# Designing a minibinder against a ribonuclease P protein

The target is the protein component of ribonuclease P, the enzyme that trims precursor tRNAs, from a Myxococcales bacterium. The site covers one face of its β-sheet and the adjoining loops and helices, mixing hydrophobic patches with many arginines and lysines.

Target sequence: MTETFPKAHRLRFRRQFLRVQRRGRRFDGQHMFLFVARDRAKGRRFGFTVSKKVGKAVTRNQVRRRLREVVRMHRSLFPMGFHYVIVARPKAAKTTFQLLKQDLLQIAQRVSS

Starting binder, 78 residues: MTYKELTAELMANLKISIKVKVDEDTSIAFAPEETEDGKVYATAIELDKDNVILGHGNVVMDEDGNITLLESYEPEEE

Computed backbone of the complex, before any changes:
Amino acid sequence: MTETFPKAHRLRFRRQFLRVQRRGRRFDGQHMFLFVARDRAKGRRFGFTVSKKVGKAVTRNQVRRRLREVVRMHRSLFPMGFHYVIVARPKAAKTTFQLLKQDLLQIAQRVSS
Amino acid sequence: MTYKELTAELMANLKISIKVKVDEDTSIAFAPEETEDGKVYATAIELDKDNVILGHGNVVMDEDGNITLLESYEPEEE
Repeated sequence: MTETFPKAHRLRFRRQFLRVQRRGRRFDGQHMFLFVARDRAKGRRFGFTVSKKVGKAVTRNQVRRRLREVVRMHRSLFPMGFHYVIVARPKAAKTTFQLLKQDLLQIAQRVSS
Repeated sequence: MTYKELTAELMANLKISIKVKVDEDTSIAFAPEETEDGKVYATAIELDKDNVILGHGNVVMDEDGNITLLESYEPEEE
């Protein structure tokens, strides 16, 4: 195993009944989706991930950097009190920065609603 | 629910997230990204007992219920 996630032993509970909880705060857009959880310190934290199907690490890092830039420029549009995980879909690598920005900001608006 | 059933549920609806309790203090939320060749590519989000995010990563989940970690990340600001 090349990486322990998120404490490798936890994924070994294959025979336990899993509690299904479908009520995650997930907001979907065309090029990404957002998973939203409470931030214990009541601040704002962001995680950025890119689907492995996007391709090579260089390409995935470029997409990640673009999303970070959108967040950096527009932090105030994301409500305080939450930790955001922004997940780029494969087609995020094949679009423009402006379309990624529009998509992400529309999602942020829905989180605020 | 087994991991096989979890994979099937995520494959059936790419817009849901399913939270799985892995021990008393920790859960993992699986947020599907896309399907290909009978597999689900998903973001796995580790949560503590208060649903605070501890980390996240990319996984691939197959029809047999196998989950393979592809990459993991620590939480970051911005």

All structures and binding effects described here are computed predictions, not measurements. Each design makes replacements in the binder and is compared with the parent, meaning the best design up to that point.

## Design 1

The Glu34→Asn + Asn51→Phe variant is predicted to bind less strongly than the parent. Binder Glu34, on strand 2, lies against target Lys53 and Pro90, while loop residue Asn51 only grazes target Ala37 and Arg38. The variant cannot be placed reliably. Losing an acid beside a lysine could hurt, as could a bulky ring in the loop.

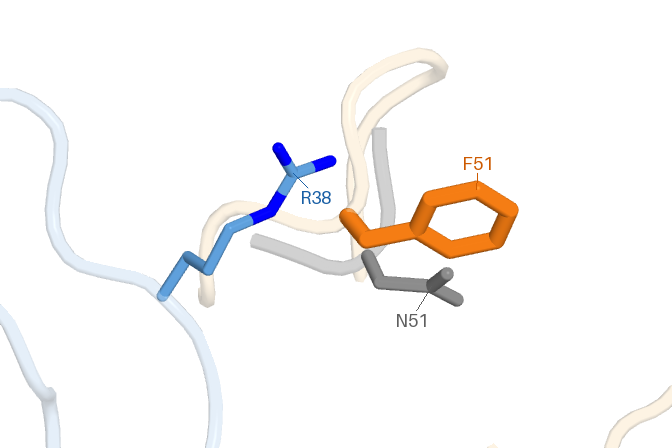
Asn51→Phe near target Arg38, with the old side chain gray, the new one orange and target residues blue. Throughout, dashed lines are the polar contacts of just the one model drawn; the text counts only contacts that most of the models share.

## Design 2

Binding-wise, the Asp50→Glu variant is predicted to be improved. The binder's loop aspartate hardly reaches target Arg40, whereas glutamate forms a salt bridge with it. The extra methylene probably brings the same charge within range. This design becomes the parent.

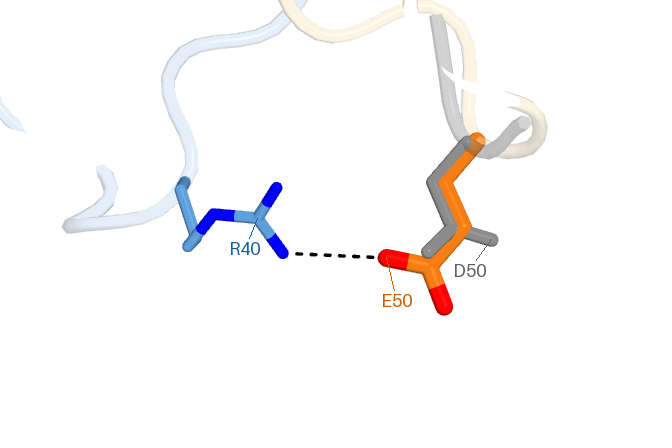
Asp50→Glu beside target Arg40.

## Design 3

As far as predicted binding goes, Val20→Leu + Asn51→Gln + Leu69→Val is highly detrimental. In the parent, binder Val20 on strand 1 rests on target Leu18, and binder Leu69 on strand 5 rests on target Phe5. No dependable pose emerges for the variant. Resizing two hydrophobic contacts may spoil their fit, though the loop replacement at 51 could also contribute.

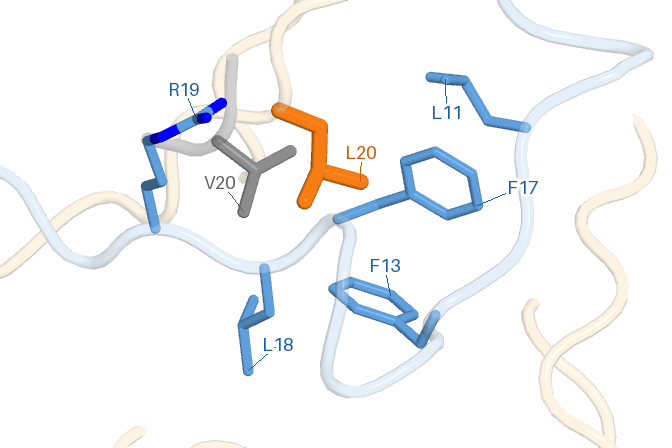
Val20→Leu with target Leu11, Phe13, Phe17, Leu18 and Arg19.

## Design 4

The Ser27→Leu variant is expected to bind about as strongly as the parent. On binder strand 2, serine barely meets target Gln21, while leucine lies against it. Covering a polar side chain with a hydrophobic one apparently earns little, and serine stays.

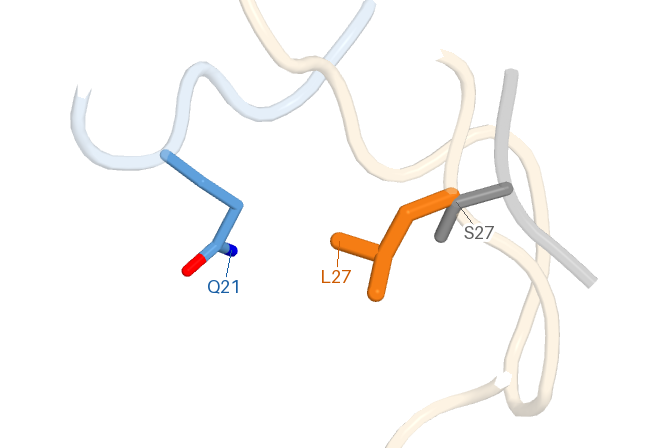
Ser27→Leu beside target Gln21.

## Design 5

Modelled binding is essentially unchanged for Ile16→Ala. This binder loop residue hydrogen-bonds to target Arg26 through its backbone, which alanine does equally well. That likely explains why the larger side chain is dispensable. The parent stays.

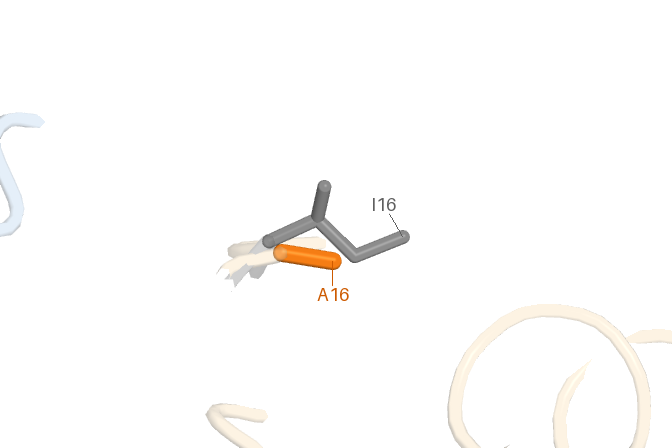
Ile16→Ala, with no target residue close enough to be drawn.

## Design 6

For predicted binding, Lys19→Arg is neutral. Binder Lys19, on strand 1, pairs its backbone with target Gln21. Arginine keeps that pairing, adds another hydrogen bond to Gln21 and leans on target Arg22. Holding a positive charge beside an arginine may offset the added contacts, and the replacement is not kept.

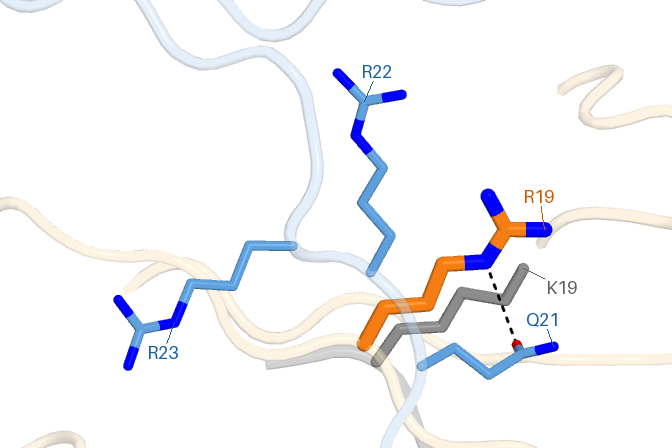
Lys19→Arg with target Gln21, Arg22 and Arg23.

## Design 7

The Met1→Ala + Gly65→Glu variant is predicted to bind far less strongly than the parent, and its placement is uncertain. Binder Met1 had made a backbone hydrogen bond with target Leu18 and covered target Val20, which alanine is probably too short to do. Binder Gly65, in strand 5, has no consistent target contact, but replacing a glycine can strain a fold. Either could be responsible.

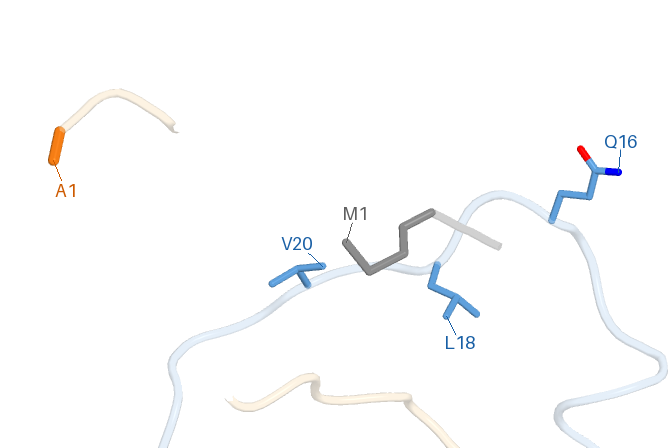
Met1→Ala, laid onto the parent's pose, with target Gln16, Leu18 and Val20.

## Design 8

The Lys19→Gln variant is improved in predicted binding. Like arginine, glutamine adds a hydrogen bond to target Gln21 and touches target Arg22, but it also extends the backbone pairing to Arg22. Nearby, binder Ser17 gains a backbone bond with target Gly24, and binder Glu9 a salt bridge with target Arg23. An uncharged residue plausibly settles against this basic strand more easily than lysine or arginine. This is the new parent.

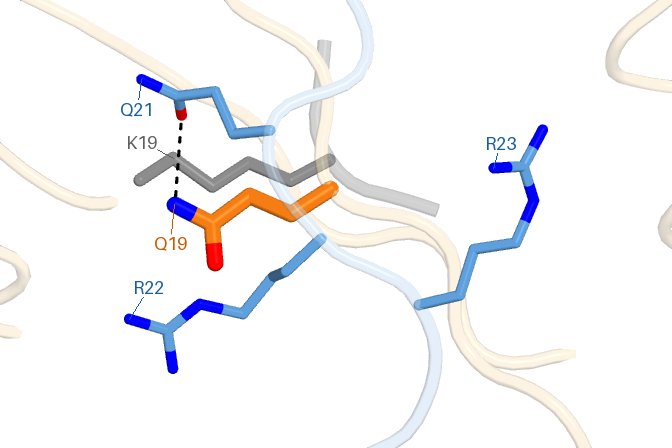
Lys19→Gln with target Gln21, Arg22 and Arg23.

## Design 9

Lys15→Asn is detrimental to computed binding. The binder's loop lysine only brushes target Arg26 and Asp28, and asparagine sits closer against Asp28. Elsewhere, some contacts appear while others go, including binder Ile18 on target Val20 and binder Tyr3 on target Phe13. This mixed exchange offers no clear explanation, and the parent stands.

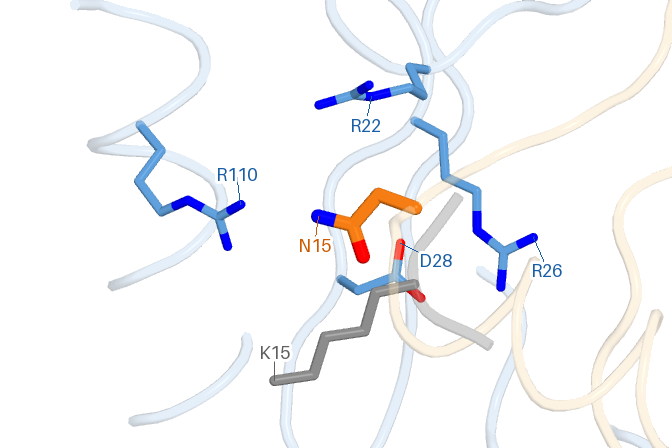
Lys15→Asn with target Arg22, Arg26, Asp28 and Arg110.

## Design 10

The His56→Phe variant is predicted to bind about as well as the parent. From binder strand 4, either ring covers target Gly47, Thr49 and Val85, suggesting that histidine's polar nitrogens are not needed there. The parent is retained.

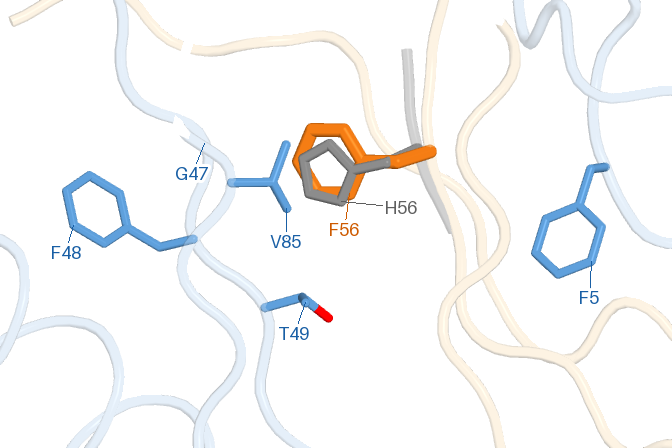
His56→Phe over target Gly47, Thr49 and Val85.

## Design 11

Binding-wise, Lys15→Tyr + Leu47→Trp + Leu70→Glu is predicted to be severely impaired. Binder Lys15 and Leu47 (strand 3) are marginal contacts, the latter near target Ala37, while binder Leu70 (strand 5) lies against target Lys52. The variant has no trustworthy pose. Crowding by the new rings or loss of leucine packing could outweigh any attraction between glutamate and Lys52.

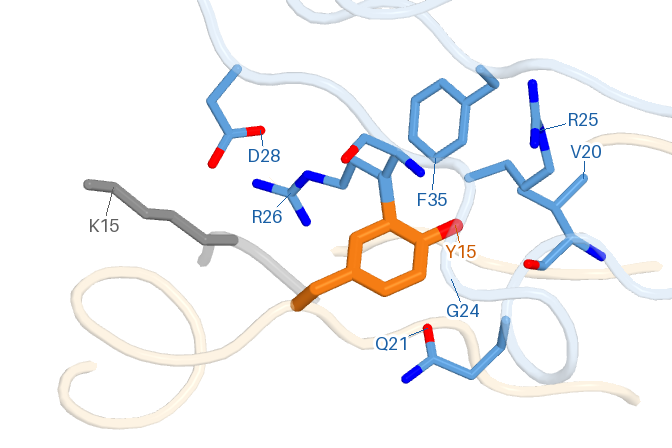
Lys15→Tyr near target Arg26, Asp28 and Phe35.

## Design 12

As far as modelled binding goes, Glu33→Ala is very damaging. Binder Glu33, on strand 2, fits against target Phe33, Ser51 and Val87 and hydrogen-bonds to Ser51. With alanine, the complex is no longer predicted with confidence. A methyl group can presumably neither fill that space nor satisfy the serine.

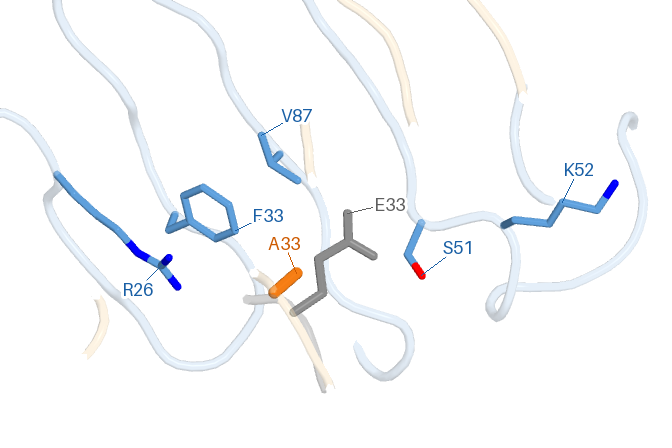
Glu33→Ala with target Phe33, Ser51 and Val87.

## Design 13

The Lys15→Tyr + His56→Lys + Tyr73→Asp variant is expected to bind much less strongly than the parent. Binder position 15 remains peripheral. Lys56 keeps histidine's neighbors but brings a charge onto an uncharged patch. On strand 5, binder Tyr73 had covered target Thr49 and hydrogen-bonded to target Arg64, whereas aspartate scarcely reaches Thr49 and loses that bond. The salt bridge from binder Glu50 also disappears. Positions 56 and 73 are both plausible causes.

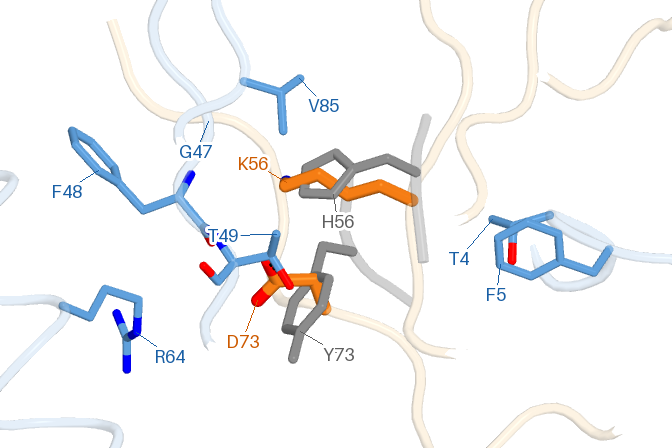
His56→Lys + Tyr73→Asp with target Gly47, Thr49, Arg64 and Val85.

## Design 14

Predicted binding is improved for Glu33→Leu + Tyr41→Glu. Binder Leu33 keeps the packing against target Phe33, Ser51 and Val87 but gives up the hydrogen bond. On strand 3, binder Tyr41 had leaned on target Lys53, whereas Glu41 hydrogen-bonds to target Ser51 and the backbone of Lys52.

The pair seems to divide the work, with leucine supplying the bulk that alanine lacked and the new glutamate satisfying the serine. Neither is tested alone, and both pass into the new parent.

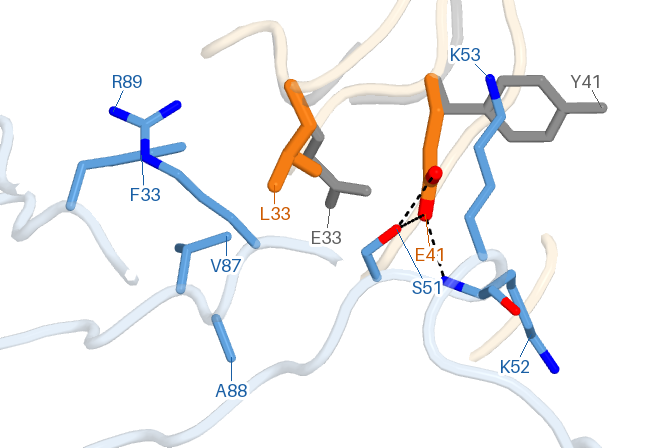
Glu33→Leu + Tyr41→Glu with target Phe33, Ser51, Lys52 and Val87.

## Design 15

For computed binding, Lys15→Asn + Ser17→Ala + His56→Phe is beneficial. Binder Ala17, in a loop, retains serine's backbone bond to target Gly24 and its contact with target Phe35, and now also nestles against Gly24. Binder Asn15 stays peripheral, and Phe56 covers the same patch as histidine.

On an earlier parent, Asn15 alone was unfavorable and Phe56 alone neutral. That hints at Ala17, but the background has changed and no design isolates it. All three are carried forward.

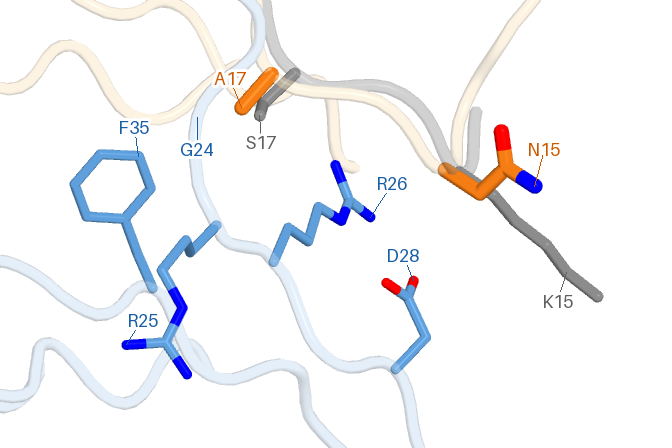
Ser17→Ala + Lys15→Asn with target Gly24, Arg26, Asp28 and Phe35.

## Design 16

The Glu74→Arg variant is predicted to bind far less strongly than the parent, with no reliable docking arrangement. Binder Glu74 sits in a loop and only skims target Met1, Thr2 and Thr4, so direct contacts hardly explain the loss. Reversing a charge against such a basic target may be the problem.

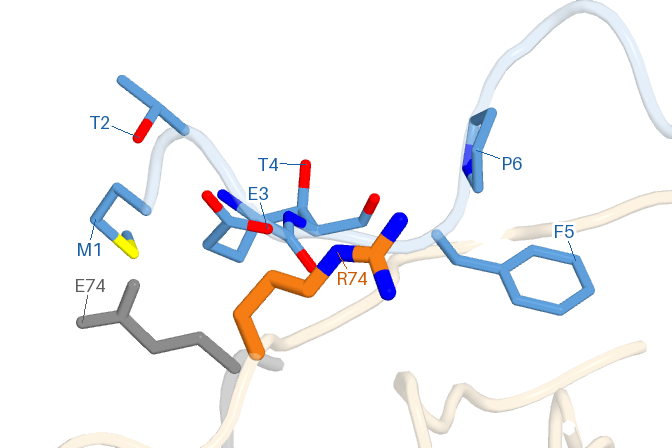
Glu74→Arg, laid onto the parent's pose, with target Met1, Thr2 and Thr4.

## Design 17

Binding-wise, Ile16→Thr + Phe56→His + Tyr73→Phe is predicted to be greatly impaired. Binder Thr16 keeps the backbone bond to target Arg26, and His56 keeps the same sheet contacts. Binder Phe73 still lies on target Thr49 and Arg64 but loses the hydrogen bond to Arg64. Since alanine at 16 and histidine at 56 were tolerated earlier, the missing hydroxyl is the leading suspect, though it is not tested alone.

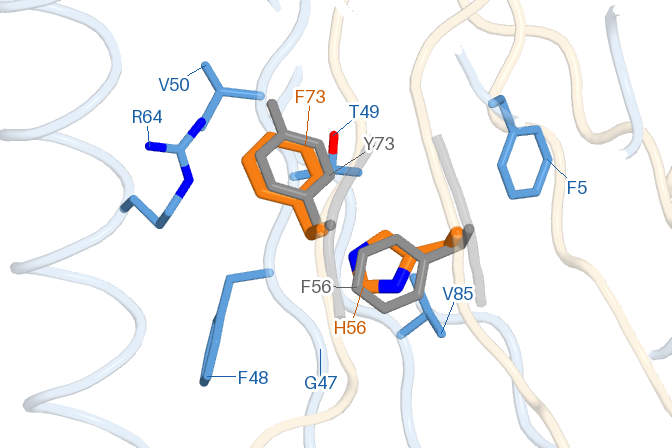
Phe56→His + Tyr73→Phe with target Gly47, Thr49, Arg64 and Val85.

## What this target wants from a binder

The best overall is design 15, which carries Lys15→Asn + Ser17→Ala + Lys19→Gln + Glu33→Leu + Tyr41→Glu + Asp50→Glu + His56→Phe. It is predicted to bind far better than the starting design, with a confidently modelled interface.

Final binder: MTYKELTAELMANLNIAIQVKVDEDTSIAFAPLETEDGKVEATAIELDKENVILGFGNVVMDEDGNITLLESYEPEEE

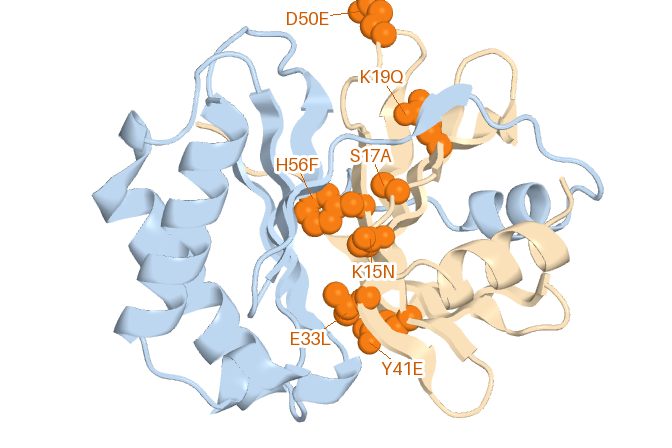
The final complex, with the target pale blue, the binder pale orange and side chains that differ from the start as orange spheres.

The predictions favor backbone pairing between binder residues 17 to 21 and target Arg19 to Gly24, with uncharged glutamine at binder position 19. Over the target's sheet, they favor a side chain with some bulk at binder position 33, best seen as leucine with Glu41 bonding to target Ser51. A ring at binder position 56 and tyrosine at 73, reaching target Arg64, complete that face.

Around the rim, the predictions favor acids long enough to reach the target's basic residues, most clearly binder Glu50 with target Arg40. Binder Glu34, Glu36, Glu71, Glu76 and Glu78 also form salt bridges in the final model.

The clearest things to avoid are alanine at binder position 33 and arginine at 74. Losing the Tyr73 hydroxyl, putting lysine at 56, or disturbing the binder's hydrophobic Met1, Val20, Leu69 and Leu70 also looks risky, although that evidence comes only from combined replacements.